User: The target is a ProQ/FinO family protein from Enterobacteriaceae: MKKYSLPGVSAPQHTEAPTQDSSPTAARKPLSKRQRKNRKYHRNWLARLAKMWPQAFDLQNPRPLAVGIMDAIAAELNAMGIGGLGTSRIAVHHHTTRINYLRALAAGGPRYNLHGEPEGEVTAEQQQRAAETLKAIAEKIGMSVNEGEP

The starting nanobody, numbered sequentially: QVQLVESGGGSVQAGGSLRLSCAASGYTSSNPFLGWFRQAPGKEREGVAALIPGVPVKYYADSVKGRFTVSLDNAKNTVYLQMNSLKPEDTALYYCAAFEIELYGGIVIIEYSYWGQGTQVTVSA

Co-folded model of the target and the binder:
Amino acid sequence: MKKYSLPGVSAPQHTEAPTQDSSPTAARKPLSKRQRKNRKYHRNWLARLAKMWPQAFDLQNPRPLAVGIMDAIAAELNAMGIGGLGTSRIAVHHHTTRINYLRALAAGGPRYNLHGEPEGEVTAEQQQRAAETLKAIAEKIGMSVNEGEP
Amino acid sequence: QVQLVESGGGSVQAGGSLRLSCAASGYTSSNPFLGWFRQAPGKEREGVAALIPGVPVKYYADSVKGRFTVSLDNAKNTVYLQMNSLKPEDTALYYCAAFEIELYGGIVIIEYSYWGQGTQVTVSA
């Protein structure tokens, strides 16, 4: 398993649309034991989101999320009388940094709210930055193979 | 299980053109990196061109920019490399490759890699 880190991937902000930073530089390193454990938790928490709100969190074919998606999640968790906002925030951040999500941003078009309804649009700048990130990932994979590693 | 079969290699004079094909079986439309790599005798394998399905931008090695074009026919699950204005230094064994990748915590993870057997391209001066 090969791993490449990208600069600029950070925890999501509470009120801003999920976006990807530009100009990533992949670094080659294996996941630590802690990172592997956290990856498993993040995958499980994201699966929970996809069960609760399948119109927003289609893991195979994600669509750009509306600005304020975390506020909508918070409101619905409160209405159901359950917790989980912190783990939901982490799961949304994980979802929005996945390759499939970046592909959706790069394609552009509408953003979708918690119930799958159009709400806002991906800006041209956001679309362009997602495409540049994906190109940088492709370049880093090509360079890593040149260096003789799997 | 993804399997990749290259074709279209051969011998050509400098300035000529070739089109490589890579038929992918077992490939799904979910999110693999797809690309072409090459290895000349005595040299390390190098990336030539790559794409991610559904993404409009593509990667090209500096040495092939403007001369090579990578494309994907989703209906046929076939990746192409159009090689124009070929030079003797393009002589190499060309491989099609597919990678299943995940981005986690700012780290690109290659879950699986699949490689074809390669097709020889020889460009004579």

Model: All structures and outcomes here are model predictions, not experimental results.

User: Trial 1 makes binder replacements F33→Y in CDR1 and P53→R and V55→T in CDR2. F33 contacts target A138 and I141, P53's backbone hydrogen-bonds to target R103, and V55 touches R103 and L134. Might this variant bind more poorly?

Model: No, it should bind far better, and it becomes the reference. Y33 and R53 keep those contacts, while T55 trades target L134 for A106. The binder shifts, forming a backbone bond from framework G47 to target G142. No single replacement can take the credit.

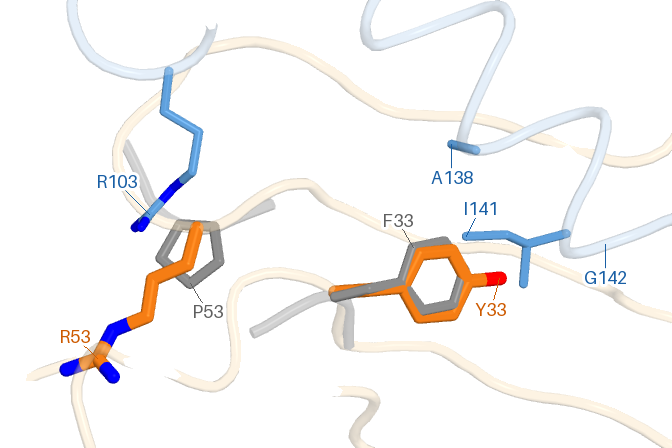
F33→Y and P53→R near target R103, A138 and I141, with old side chains gray, new ones orange and target residues blue. Here and below, any dashes link polar atoms that lie close in one sampled model; the text follows the consensus of the predictions, so the two can differ.

User: Trial 2 combines T55→V with E102→D and V108→L in CDR3. T55 touches target R103 and A106, E102 pairs with target R98, and V108 contacts target I137 and I141. Does this weaken binding?

Model: Yes, weaker binding is predicted. V55 returns to target L134, D102 pairs with target R39 instead, and L108 loses target I137. Poorer hydrophobic packing may contribute.

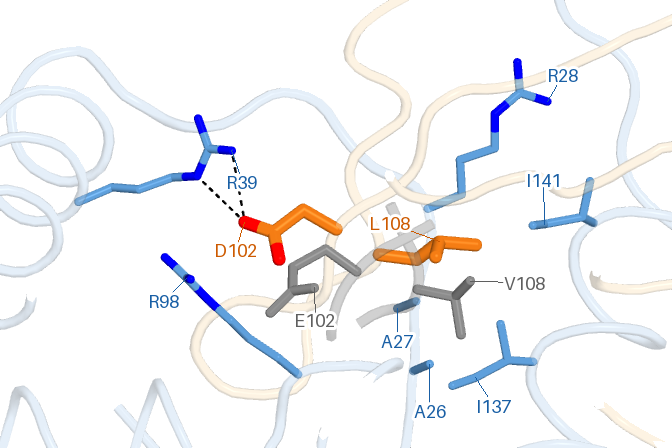
V108→L and E102→D near target R39, R98, I137 and I141.

User: Trial 3 is N31→T, at a CDR1 position without lasting target contact. Does it retain, exceed or fall short of the reference's binding?

Model: It is predicted to exceed it, so it is carried forward. T31 makes no lasting contact either, but the binder repositions and its E102 forms salt bridges with target R39 and R43. The effect is presumably indirect, perhaps through loop shape.

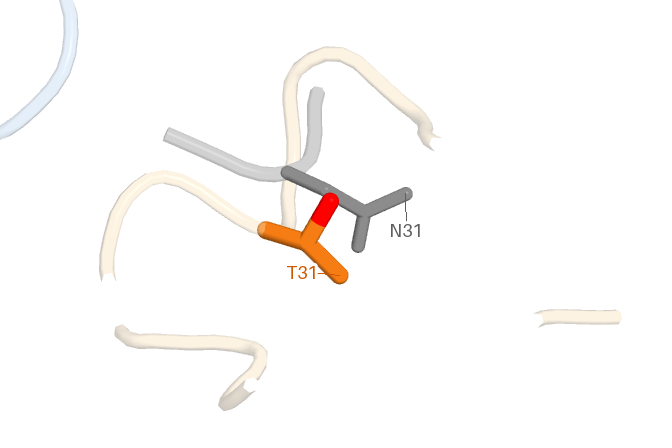
N31→T, with no target residue close enough to draw.

User: Trial 4 brings Y33→F, I52→T and Y112→N. Y33 contacts target A138 and I141, CDR2's I52 touches target R103 and L134, and CDR3's Y112 has no regular partner. Does binding get worse or better?

Model: Far worse, most likely. No reliable binding arrangement emerges, so new contacts cannot be described. A smaller, polar residue at 52 may suit target L134 poorly, but that replacement is not isolated.

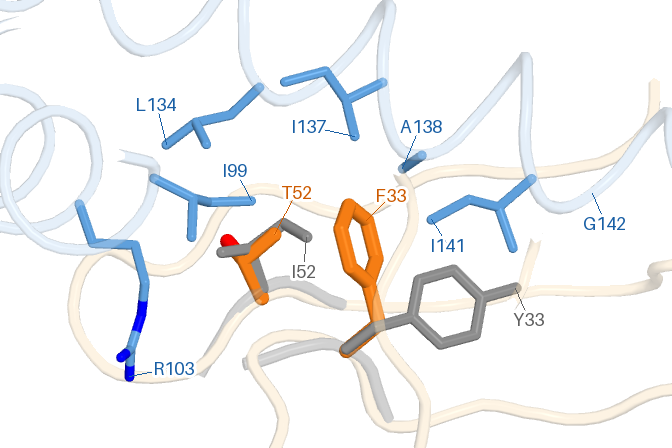
Y33→F and I52→T near target R103, L134, A138 and I141.

User: Trial 5 makes F99→A, E111→K and Y112→K in CDR3. F99 touches target I141, E111 pairs with target R39, and Y112 has no regular partner. Might binding be poorer?

Model: No, it should improve, and this becomes the reference. A99 and K112 lack lasting contacts, and K111 lies near the like-charged target R43. However, binder G106 and V108 gain backbone hydrogen bonds with target L6 and Y4. Better pairing with this strand may outweigh the lost salt bridge.

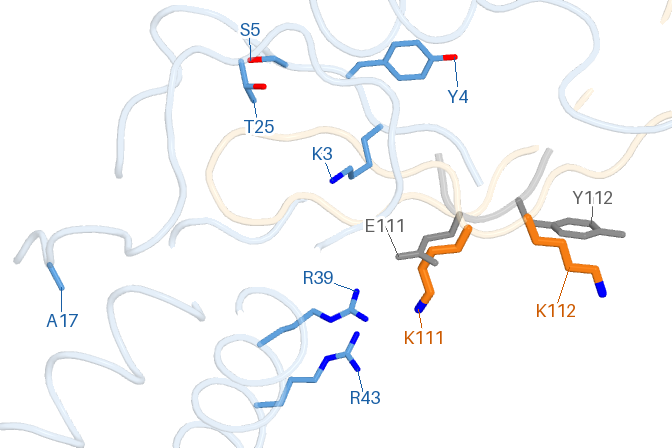
E111→K and Y112→K near target Y4, R39 and R43.

User: Trial 6 reverses one of those with K112→Y. The lysine has no consistent target contact. Does this make a weaker binder?

Model: Yes, a much weaker one in the prediction. Y112 meets target S144, the binder shifts, and its Y33 loses target A138 and I141. Lysine therefore matters in this background, possibly because tyrosine encourages a less favorable placement.

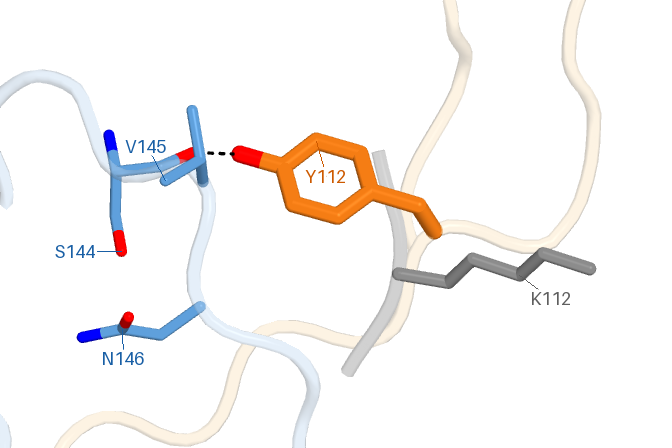
K112→Y near target S144, V145 and N146.

User: Trial 7 is G54→W in CDR2, where glycine only grazes target R103 and A107. Does it match, exceed or fall short of the reference?

Model: It is expected to fall far short. W54 contacts target I99, R103, L134 and I137 and hydrogen-bonds to L134's backbone. But the binder moves, and its S29 loses backbone bonds to target N100 and R103. The bulky ring probably gains its contacts by displacing others.

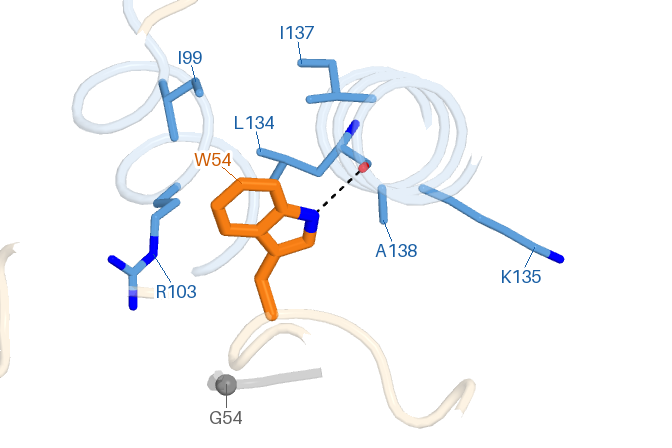
G54→W near target I99, R103, L134 and I137.

User: Trial 8 combines S29→T, G105→R and I109→Y. CDR1's S29 hydrogen-bonds to target Q60, N100 and R103. In CDR3, G105 has no regular partner and I109 touches target M1, K3 and L31. Is binding worse or better?

Model: Worse, most likely. Y109 keeps those contacts and adds a hydrogen bond to target Q35, while R105 finds no partner. T29 only brushes serine's former partners, so losing those bonds is a plausible cause.

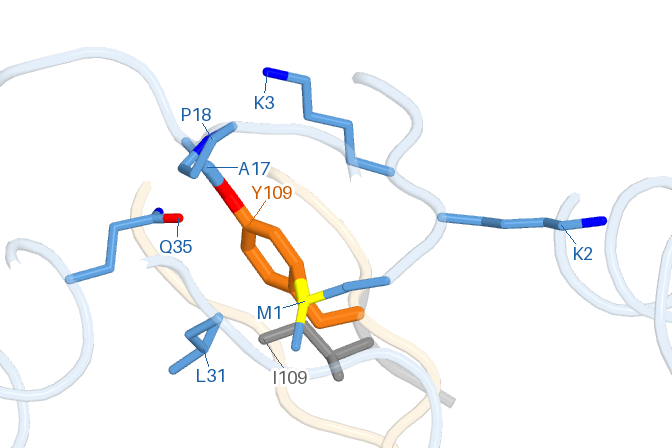
I109→Y near target M1, K3, L31 and Q35.

User: Trial 9 makes P32→H, T55→H and G106→I. CDR1's P32 rests against target R103, T55 touches R103 and A106, and G106 pairs with target L6's backbone. Might this variant bind more poorly?

Model: Yes, much poorer binding is expected. H32 loses contact, H55 trades target A106 for L134, and I106 moves to target S22 and T25. Binder S29 also loses its backbone bonds. Larger residues may disturb both the helical site and the strand pairing.

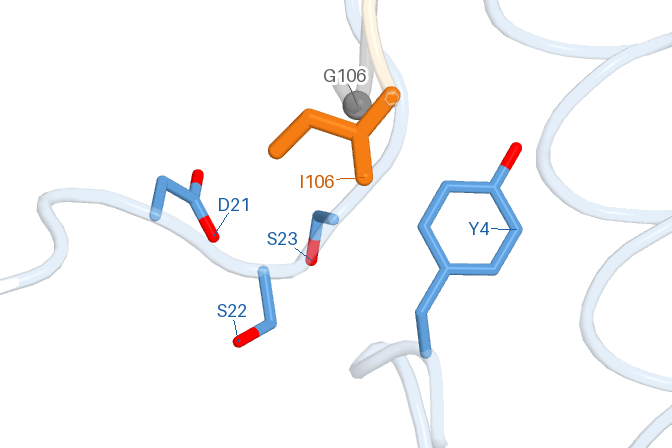
G106→I near target Y4, D21, S22 and S23.

User: Trial 10 is Y104→T in CDR3. The tyrosine contacts target L31, R39, H42 and H94, hydrogen-bonding to H42 and R39's backbone. Does this weaken binding?

Model: Yes, weaker binding is predicted. T104 touches only target R39 and makes neither hydrogen bond. Threonine has a hydroxyl too, but apparently lacks the reach and broad ring this site suits.

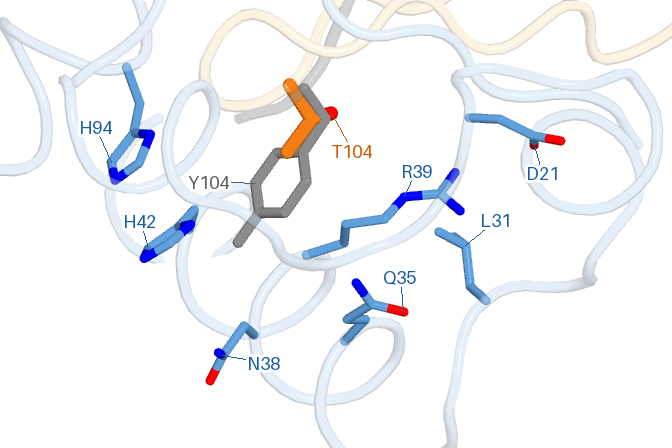
Y104→T near target L31, R39, H42 and H94.

User: Trial 11 is I110→L in CDR3. I110 pairs with target K2's backbone and touches target I141 and E147. Is binding retained, exceeded or reduced?

Model: It should be roughly retained, and the reference stays. L110 contacts target S144 and V145 instead, and binder G106 loses its bond to target L6. The new packing may offset the losses.

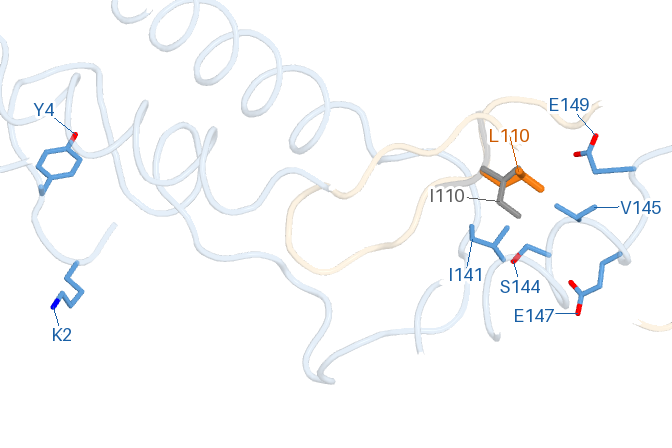
I110→L near target K2, I141, S144, V145 and E147.

User: Trial 12 is Y33→R, replacing the ring against target A138 and I141. Does binding get worse or better?

Model: Far worse, most likely. R33 only skims target I141, G142 and S144, the binder shifts, and its I52 loses target L134. A flexible, charged side chain probably covers this nonpolar patch poorly.

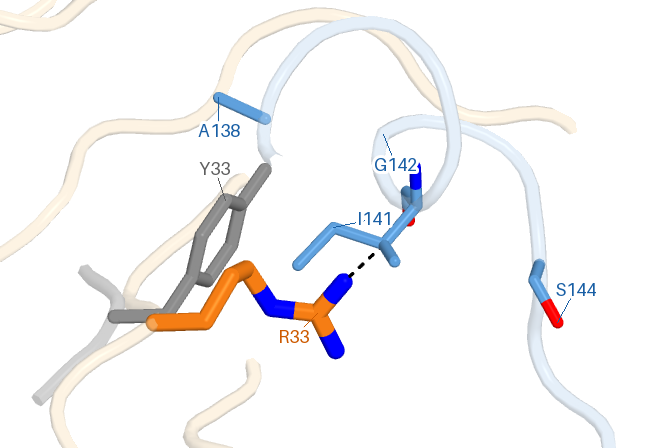
Y33→R near target A138, I141, G142 and S144.

User: Trial 13 combines S29→I, I52→D and G106→H. S29 bonds to target Q60, N100 and R103, I52 touches target R103 and L134, and G106 pairs with target L6. Might binding be poorer?

Model: Yes, it is expected to be far poorer. The binder shifts, I29 loses contact, and H106 merely grazes target Y4 and S22. D52 forms a salt bridge with target R103 but leaves L134. That charge pair seemingly cannot repay the combined losses.

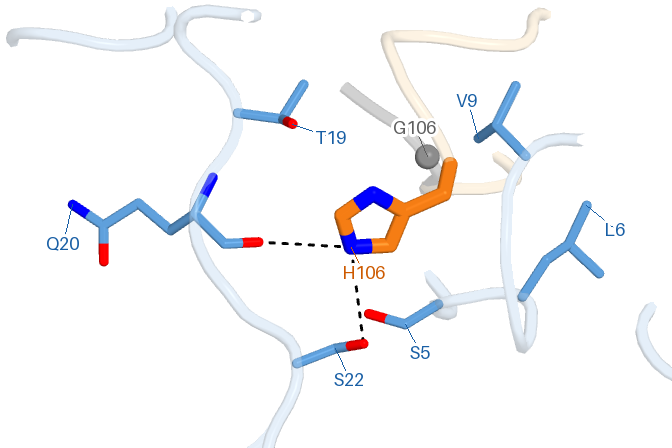
G106→H near target S5, L6 and S22.

User: Trial 14 is I101→L in CDR3, where isoleucine contacts target I99 and I141. Does this make a weaker binder?

Model: No, predicted binding is about the same, and the reference is kept. L101 touches the same two residues, suggesting that this hydrophobic patch accepts either branching pattern.

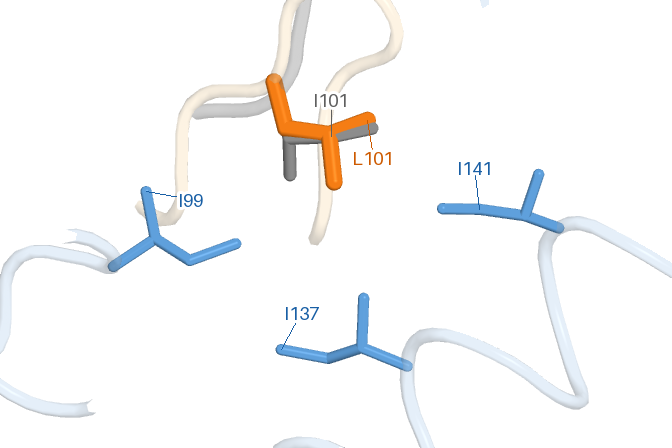
I101→L near target I99, I137 and I141.

User: Trial 15 makes V57→Y, I101→Y and I109→D. CDR2's V57 touches target A131, L134 and K135, I101 touches target I99 and I141, and I109 touches target M1, K3 and L31. Does it match, exceed or fall short of the reference?

Model: It is predicted to fall far short. Both tyrosines keep the old contacts, and Y57 adds target A106. D109 leaves target M1 and K3 and pairs with R36 and R39. The binder shifts, pulling its S29 and P32 from their partners, perhaps because of the added bulk or charge.

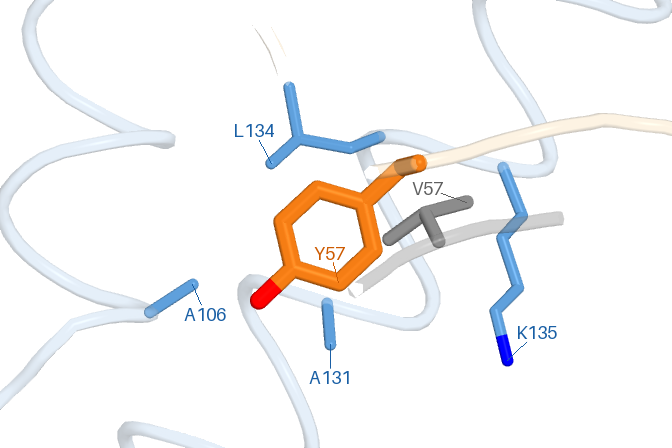
V57→Y near target A106, A131, L134 and K135.

User: Trial 16 is T55→V alone. T55 touches target R103 and A106. Is binding worse or better?

Model: Far worse, most likely. V55 keeps both contacts and adds target L134, yet binder S29 loses its backbone bonds and framework E44 loses its bond to target N146. The two side chains are similar in size, which points to threonine's hydroxyl, though the local contacts do not explain its role.

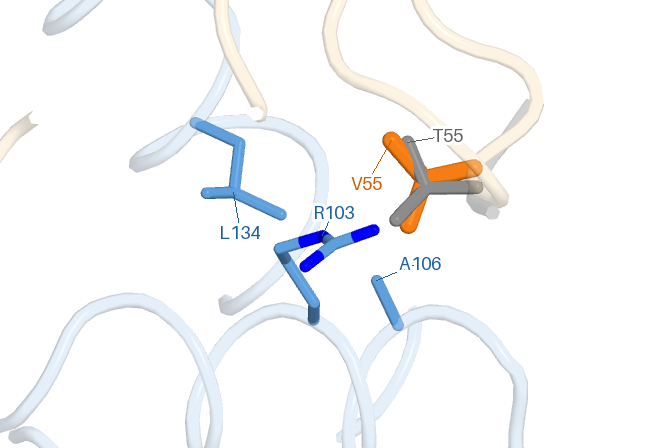
T55→V near target R103, A106 and L134.

User: Which design is best overall?

Model: The one from trial 5, predicted to bind far better than the start. It carries N31→T, F33→Y, P53→R, V55→T, F99→A, E111→K and Y112→K: QVQLVESGGGSVQAGGSLRLSCAASGYTSSTPYLGWFRQAPGKEREGVAALIRGTPVKYYADSVKGRFTVSLDNAKNTVYLQMNSLKPEDTALYYCAAAEIELYGGIVIIKKSYWGQGTQVTVSA

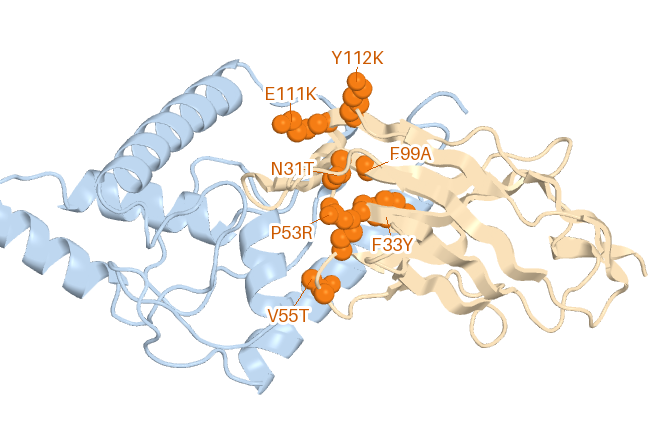
The final complex, with the target pale blue, the binder pale orange and side chains differing from the start as orange spheres.

User: What does this target want from a binder?

Model: The predictions favor nonpolar cover for its helices: binder Y33 against target A138 and I141, isoleucine or leucine at 101 against target I99 and I141, and probably I52 and V57 against target L134. Binder Y104 supplies a ring and hydrogen bonds at target R39 and H42, while E102 pairs with target R39 and R43.

They also favor CDR3 pairing with the target's N-terminal strand through the backbones of binder G106, V108 and I110, although leucine is tolerated at 110. Binder S29's bonds to target N100 and R103 are lost in many poorer variants. Small G54 and polar T55 are preferred, as are T31 and K112 despite lacking lasting contacts.

They disfavor arginine at binder position 33, tryptophan at 54, valine at 55, threonine at 104 and, in the final background, tyrosine at 112. An added contact or salt bridge is a poor guide when it comes with the loss of established ones.